Scientist: The site on phosphoribosyl-AMP cyclohydrolase mixes greasy side chains with charged and polar ones, across helices, strands and loops. How does a nanobody cover the first kind without stranding the others away from water?

The target sequence is: MKRDYFITLEQKSNNSLLALPEVIEQLAFNEQGLIPVITQDANTQSVLMFAWMNKEALAQTIATQRMTYWSRSRQQLWIKGETSGSWQKLLAMSLDCDGDVILCEVEQQGAACHTGRKSCFYLHVDVDSQHVRITDSNEL

The starting nanobody is: EVQLVESGGGLVQPGRSLTLSCAASGFTEPFLAEGWYRQAPGKQRELVAAIVADLPIYADSVKGRFTISRDNAKNSIYLQMNSLRPEDTALYYCAARRGMLSDYYWGQGTQVTVSS

Predicted complex (target, then binder):
Amino acid sequence: MKRDYFITLEQKSNNSLLALPEVIEQLAFNEQGLIPVITQDANTQSVLMFAWMNKEALAQTIATQRMTYWSRSRQQLWIKGETSGSWQKLLAMSLDCDGDVILCEVEQQGAACHTGRKSCFYLHVDVDSQHVRITDSNEL
Amino acid sequence: EVQLVESGGGLVQPGRSLTLSCAASGFTEPFLAEGWYRQAPGKQRELVAAIVADLPIYADSVKGRFTISRDNAKNSIYLQMNSLRPEDTALYYCAARRGMLSDYYWGQGTQVTVSS
């Protein structure tokens, strides 16, 4: 099972070191060779967007510190902000406990969402009122 | 002290091949990223190919023509350049970095000139 490696890590003591190439080899990319990525603003801690990476996008991101995603619709690499100037500089990277999600903390230039909003999570769900509210910012 | 020494540059005709080598010394831990950048006259330095955490990446302009490889026993990386074009003419630099936020170490560069 792809998760067996990550299960073995649950027993490791604090400050144990693992080789990055070995851990990347064990990541749970899906059958299209993609892994989900949560991108978070390093300054505000707000989640900015959710996207996908293949192995090439991951390597490009690490090599350049410019967040590079895989566009499922265009079937190609997508360097965030290459056209718009709304680039994202990678400052830190974490892997979830199952090795199937990547969390990236970034310095965001301008708006992360193509709508001009700071965050793509601008559709706020209010369960009690059974409404979704559109916001102009990631603050509630 | 980390040192990167390039070799293998030269003058070649279009459509021919060339192999660049970069020998690394002065380190005890593997690099996070190591590879090749190039700079043509009047242009900015650009990534050509790199090995990043054992994953190879390539610039779009060289995909399918260039291949990067590493020989850990010799602490060396290589760039096999096939089907060379005049647009590949540049000063080619070997580069490496230890961590994601660290500065790159750079070689002195080796000139590649593709002309008939």
């Amino acid at each position: 099972m792809k998760r067996d490696y990550f299960i073995t890590l649950e027993q490791k003591s604090n400050n144990s070191l693992l080789a990055l190439p070995e851990v990347i080899e064990q990541l749970a990319f899906n059958e299209q060779g993609l892994i989900p990525v949560i991108t978070q603003d390093a300054n505000t801690q707000s989640v900015l967007m959710f996207a996908w990476m293949n192995k090439e996008a991951l390597a490009q991101t690490i090599a350049t510190q410019r967040m590079t995603y895989w566009s499922r619709s265009r079937q190609q690499l997508w360097i965030k902000g290459e056209t718009s100037g709304s680039w994202q500089k990678l400052l830190a990277m974490s892997l979830d406990c199952d090795g199937d999600v990547i969390l990236c903390e970034v310095e965001q230039q301008g708006a992360a969402c193509h709508t001009g909003r700071k965050s793509c999570f601008y559709l706020h769900v209010d369960v009690d009122s059974q409404h979704v509210r559109i916001t102009d910012s990631n603050e509630l | 002290e980390v040192q990167l020494v390039e070799s293998g540059g030269g003058l070649v005709q279009p459509g021919r091949s060339l192999t660049l080598s970069c020998a690394a010394s002065g380190f005890t831990e593997p690099f996070l990223a190591e590879g090749w950048y190039r700079q043509a006259p009047g242009k900015q330095r650009e990534l050509v190919a790199a090995i990043v955490a054992d994953l190879p990446i390539y610039a779009d302009s060289v995909k399918g023509r260039f291949t990067i490889s590493r020989d850990n026993a010799k602490n060396s990386i290589y760039l096999q350049m096939n089907s060379l074009r005049p647009e590949d003419t540049a000063l080619y630099y070997c580069a490496a970095r230890r961590g994601m936020l660290s500065d790159y170490y750079w070689g002195q560069g080796t000139q590649v000139t593709v002309s008939s």

Colleague: We can compare candidates one at a time with the baseline, the best design so far. Every structure and binding outcome here is computed, and none is measured.

Scientist: Binder Ile57, in CDR2, rests against target Ala59 and Gln60. True or false: changing Ile57 to His is predicted to weaken binding.

Colleague: True, by a wide margin, so the baseline stays. The candidate has no reliable pose, but a polar ring may be a poor replacement for an aliphatic group against this helix.

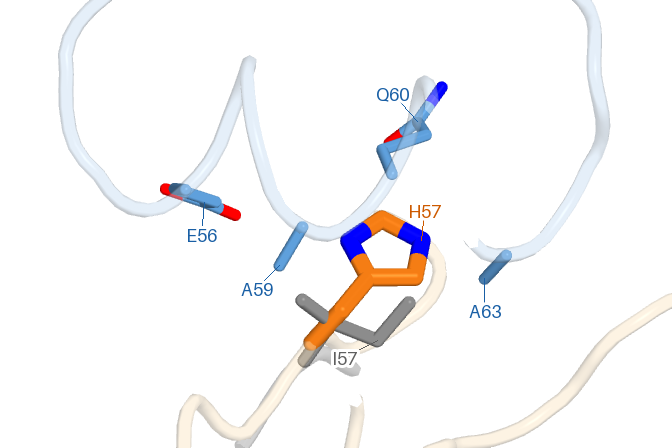
Ile57 to His is shown with the old side chain in gray, the new one in orange, and target Glu56, Ala59, Gln60 and Ala63 in blue. Dashes in these pictures mark polar contacts in a single prediction; the text goes by what most predictions agree on, which may be fewer bonds.

Scientist: Binder Leu32, in CDR1, touches target Ile62. If Leu32 to Trp were the only difference, would predicted binding remain the same?

Colleague: No, it is predicted to fall sharply, and Leu32 stays. No trustworthy arrangement emerges; the indole is plausibly too large for the space.

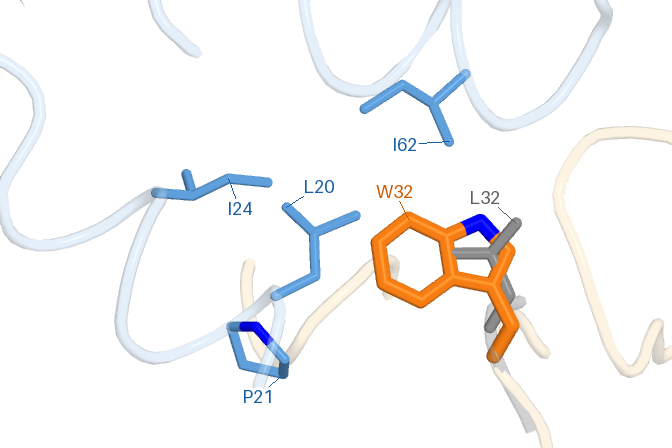
Leu32 to Trp is shown with target Leu20, Pro21, Ile24 and Ile62.

Scientist: Binder Val52, in CDR2, meets target Ala59, Ile62 and Ala63. What happens if we go with Val52 to His?

Colleague: Modelled binding gets much weaker, so we keep valine. The new contacts are uncertain, but histidine probably brings too much bulk and polarity to this nonpolar patch.

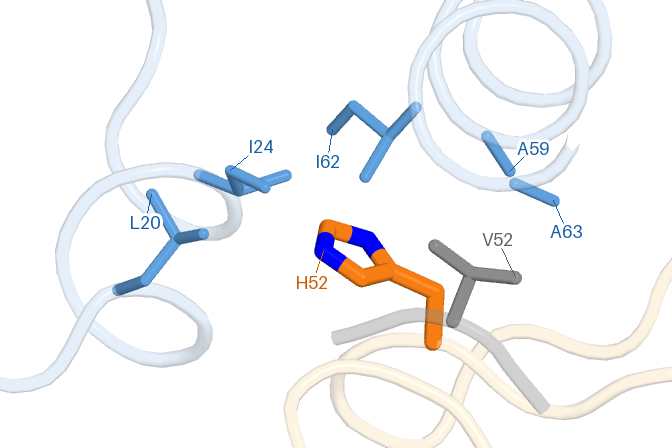
Val52 to His is laid onto the baseline's pose, with target Leu20, Ile24, Ala59, Ile62 and Ala63.

Scientist: Next to that valine, binder Ala53 touches target Leu20 and Pro21. True or false: Val52 to Met with Ala53 to Tyr is expected to bind less tightly than the baseline.

Colleague: True, and neither is kept. The nanobody cannot be placed with confidence. Both side chains grow, which suggests crowding, though we cannot blame either alone.

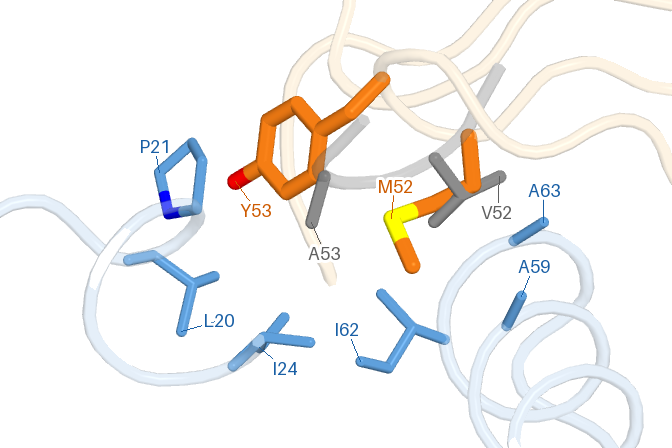
Val52 to Met and Ala53 to Tyr appear with target Leu20, Pro21, Ile24, Ala59, Ile62 and Ala63.

Scientist: In CDR3, binder Met100 lies against target Leu90 and Ala92, and its backbone hydrogen-bonds to target Gln65. Would Met100 to Leu leave predicted binding unchanged?

Colleague: No, it is predicted to increase, so Leu100 enters the baseline. It keeps the backbone bond and contacts target Leu90 and Leu91. Branched, less flexible leucine may lose less freedom on settling against this hydrophobic strand.

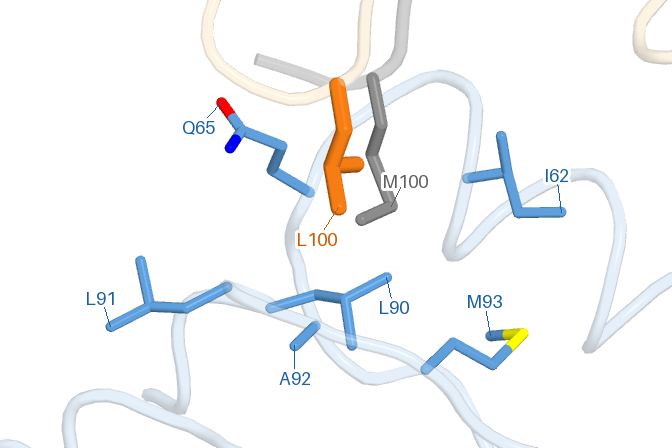
Met100 to Leu is shown with target Ile62, Gln65 and Leu90 through Met93.

Scientist: In this baseline, binder Leu55 in CDR2 touches target Ala59. What does Leu55 to Thr do?

Colleague: Computed binding improves, and Thr55 is carried forward. It touches target Lys55 as well as Ala59. Binder Leu32 gains target Leu20, and binder Leu100 gains target Ile62. Binder Ala53 trades target Leu20 and Pro21 for Ile24, while binder Asp54 leaves Pro21. The smaller side chain may let the loops settle differently.

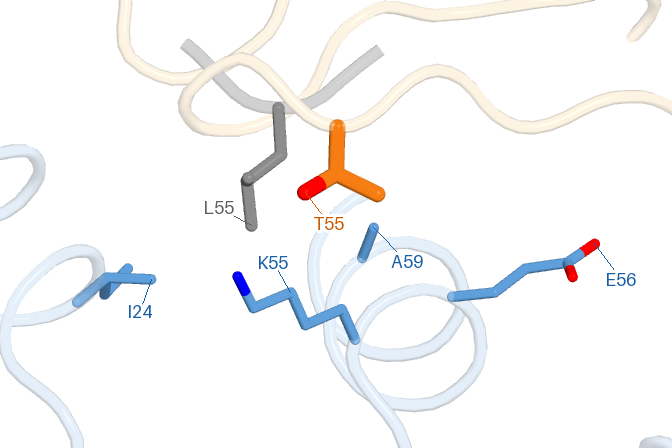
Leu55 to Thr is shown with target Ile24, Lys55, Glu56 and Ala59.

Scientist: Binder Val52 now touches target Ala59 and Ile62, and binder Leu101 in CDR3 touches target Gln65 and Leu91. True or false: Val52 to Met with Leu101 to Met lowers predicted affinity.

Colleague: True, greatly, and the baseline holds. There is no dependable pose to inspect. Both candidates carrying Met52 fare poorly, which casts suspicion on it, but neither isolates it.

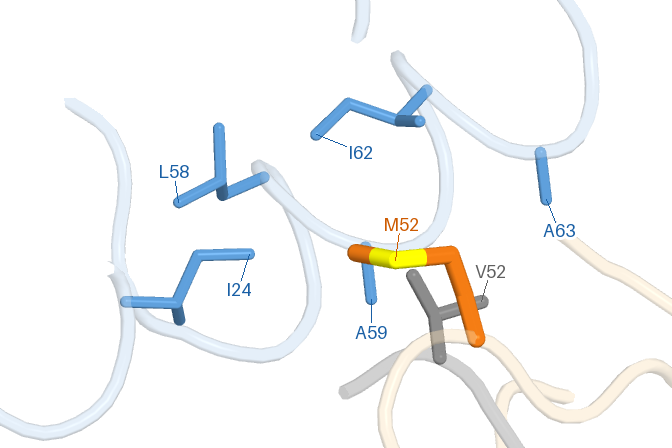
Val52 to Met is shown with target Ile24, Leu58, Ala59, Ile62 and Ala63.

Scientist: Binder Ile57 now lies against target Glu56, Ala59 and Gln60. With Ile57 to Lys alone, would modelled binding hold steady?

Colleague: No, it is predicted to drop steeply, so lysine is set aside. A salt bridge to Glu56 is imaginable, but no convincing pose supports one. As with histidine, the likely cost is losing compact nonpolar packing.

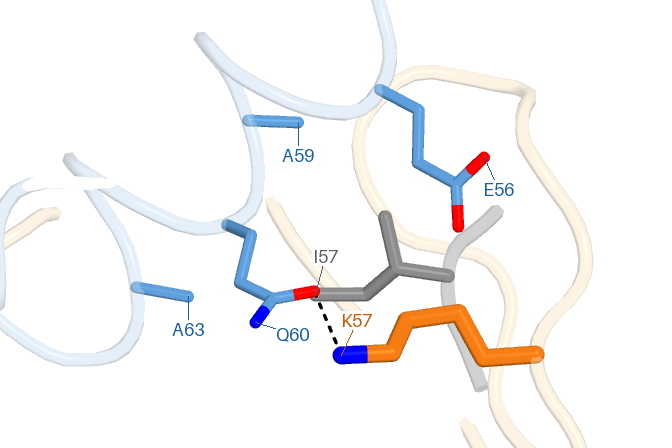
Ile57 to Lys is shown with target Glu56, Ala59, Gln60 and Ala63.

Scientist: Binder Leu32 now touches target Leu20, Pro21 and Ile62. What happens with Leu32 to Phe?

Colleague: Predicted binding gets far weaker, and leucine stays. The ring keeps those partners and adds target Ile24, while binder Leu100 swaps target Leu90 for Leu20. The contacts alone don't explain so large a loss, though with the tryptophan result it suggests aromatic bulk fits badly here.

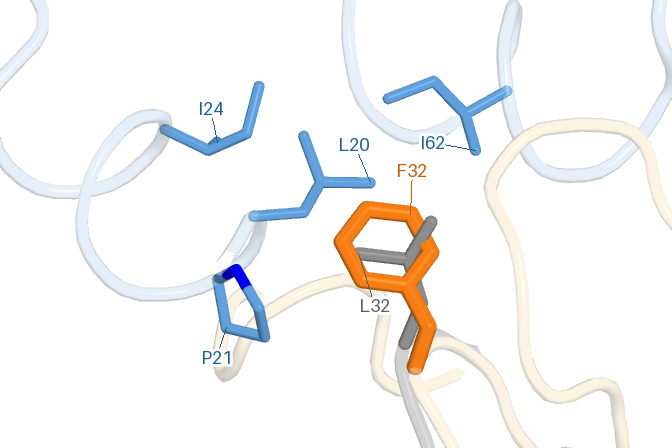
Leu32 to Phe is shown with target Leu20, Pro21, Ile24 and Ile62.

Scientist: Binder Thr55 touches target Lys55 and Ala59, and binder Arg97 in CDR3 hydrogen-bonds to the backbone of target Ile62. True or false: Thr55 to Val with Arg97 to Gly is expected to loosen binding.

Colleague: True, so both are dropped. Valine keeps threonine's partners, glycine makes no lasting contact, and binder Leu100 again exchanges target Leu90 for Leu20. The missing hydrogen bond or a floppier loop could be responsible, but the substitutions cannot be separated.

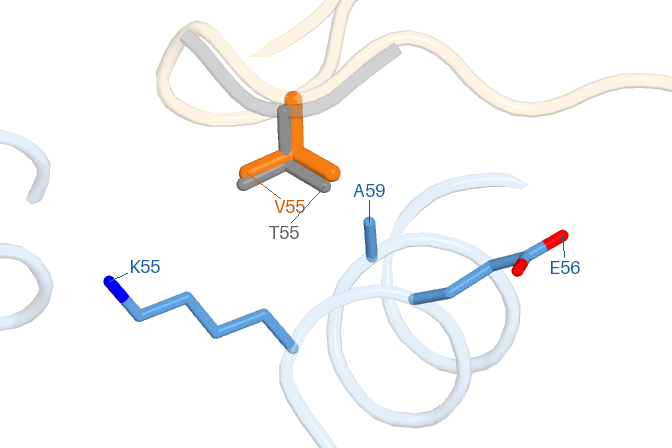
Thr55 to Val is shown with target Lys55, Glu56 and Ala59.

Scientist: Binder Asp54, in CDR2, currently has no stable partner on the target. If Asp54 to Ser were the only change, would computed binding stay the same?

Colleague: No, it is predicted to rise, and Ser54 joins the baseline. Its backbone and side chain both hydrogen-bond to target Glu25, which binder Ala53 now touches too. Aspartate probably repels that carboxylate, whereas a neutral hydroxyl can donate a hydrogen bond to it.

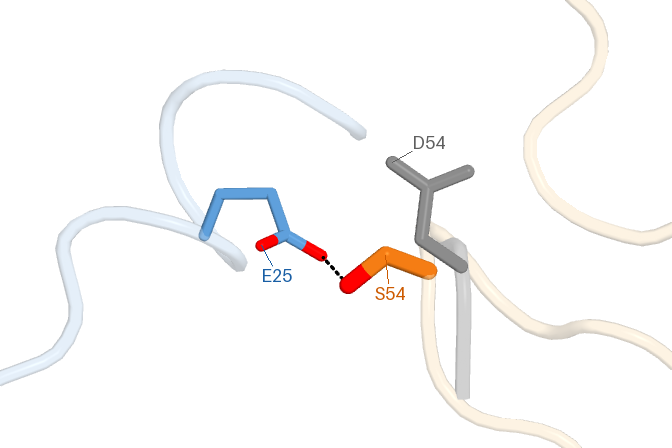
Asp54 to Ser is shown with target Glu25.

Scientist: Binder Ala53 sits against target Ile24 and Glu25, and binder Ile57 against target Glu56, Ala59 and Gln60. What comes of Ala53 to Pro with Ile57 to Val?

Colleague: Modelled binding improves, and both are kept. Proline adds target Pro21, which binder Leu32 gives up, while valine retains Ala59 and Gln60 but leaves Glu56. Proline may stiffen the loop while valine preserves branched packing, but the credit belongs to the pair.

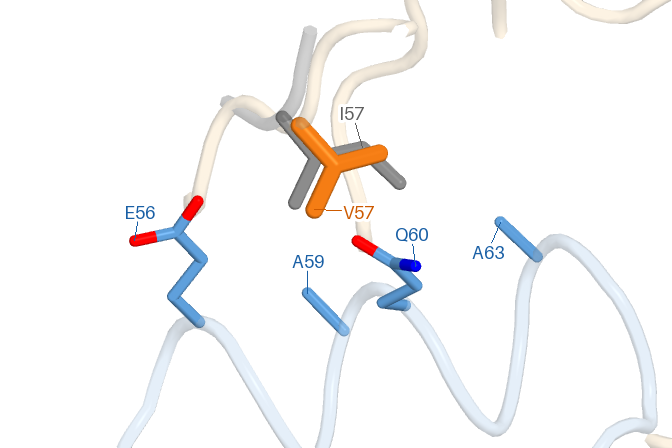
Ile57 to Val is shown with target Glu56, Ala59, Gln60 and Ala63.

Scientist: So binder Pro53 touches target Pro21, Ile24 and Glu25. True or false: Pro53 to Gly is predicted to bind less tightly.

Colleague: True, and proline remains. Glycine only grazes Glu25, although binder Leu32 regains Pro21. Removing the ring likely sacrifices both packing and rigidity.

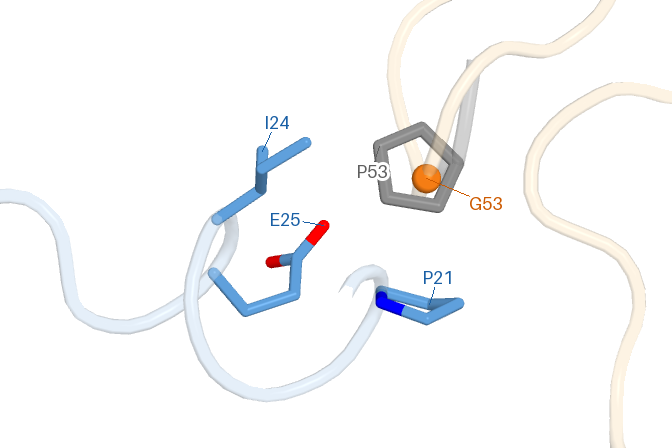
Pro53 to Gly is shown with target Pro21, Ile24 and Glu25.

Scientist: Binder Phe31, in CDR1, just brushes target Pro21. Would Phe31 to Ile leave expected binding where it is?

Colleague: No, it is expected to decrease, so Phe31 stays. Isoleucine also skims Pro21, binder Pro30 and Leu32 gain contact with that residue, and binder Tyr37 hydrogen-bonds to the backbone of target Ala63. These contacts don't account for the decline; perhaps phenylalanine supports the loop's shape.

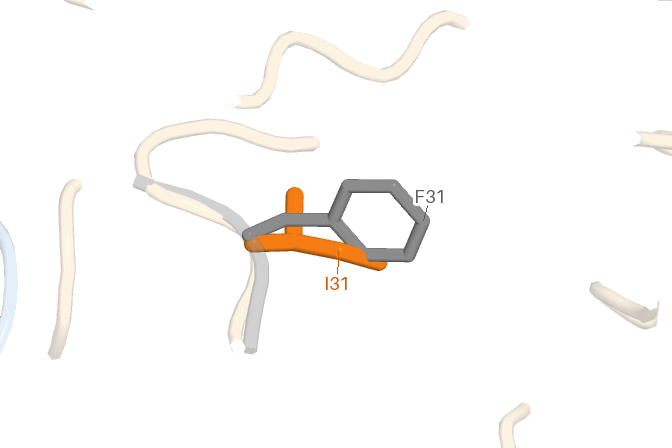
Phe31 to Ile is shown with no target residue near enough to draw.

Scientist: Binder Arg97 still bonds to the backbone of target Ile62, and binder Leu101 rests on target Gln65 and Leu91. What happens with Arg97 to Leu and Leu101 to Asn?

Colleague: Predicted binding weakens, and neither is adopted. Leu97 hardly reaches target Ile62 and Gln65, and Asn101 only skims target Gln65, Leu90 and Leu91. Binder Leu100 loses Leu90, while binder Leu32, Tyr37 and Val57 pick up target Pro21, the Ala63 backbone and Glu56, respectively. The lost hydrogen bond, the lost hydrophobic packing or both may be the cause.

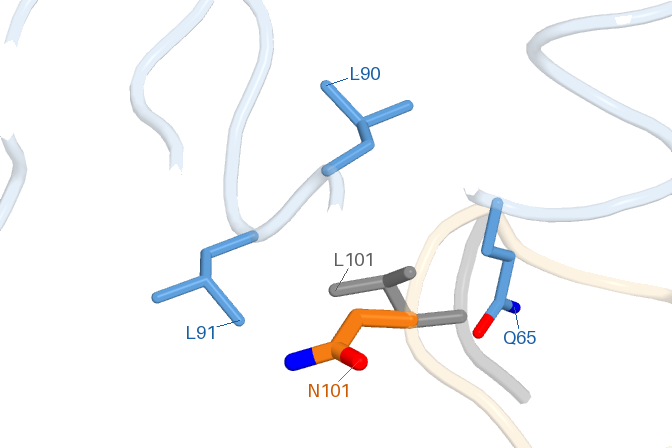
Leu101 to Asn is shown with target Gln65, Leu90 and Leu91.

Scientist: Which candidate ranks highest overall?

Colleague: The one combining Ala53 to Pro, Asp54 to Ser, Leu55 to Thr, Ile57 to Val and Met100 to Leu. It is predicted to bind far better than the start, with a confidently modelled interface.

Its sequence is: EVQLVESGGGLVQPGRSLTLSCAASGFTEPFLAEGWYRQAPGKQRELVAAIVPSTPVYADSVKGRFTISRDNAKNSIYLQMNSLRPEDTALYYCAARRGLLSDYYWGQGTQVTVSS

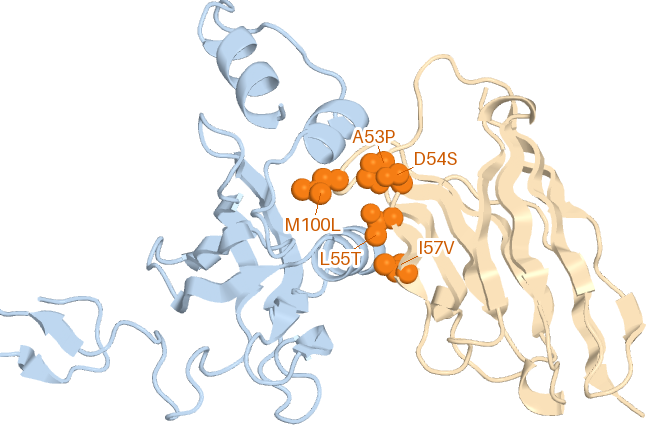
The whole final complex shows the target in pale blue, the binder in pale orange, and side chains that differ from the start as orange spheres.

Scientist: What does this target want from a binder, then?

Colleague: The predictions favor compact aliphatic side chains against its helices: binder Leu32 on target Leu20 and Ile62, binder Val52 on target Ala59 and Ile62, and binder Val57 on target Ala59 and Gln60. In CDR2 they also favor proline at 53, a small neutral hydrogen-bond donor at 54 facing target Glu25, and threonine over leucine at 55. In CDR3, leucines at 100 and 101 cover the target strand around Leu90 and Leu91.

Polar contacts complete the modelled interface. Binder Arg97 and Tyr104 hydrogen-bond to the target backbone at Ile62 and Ala63, and binder framework Lys63 forms a salt bridge with target Glu56, though no candidate isolates their contributions.

The predictions argue against aromatics at binder position 32, histidine at 52, histidine or lysine at 57, glycine at 53 and a negative charge at 54. Paired substitutions also counsel caution about enlarging 52 or replacing Arg97 or Leu101. Even Phe31, which scarcely meets the target, is favored over isoleucine.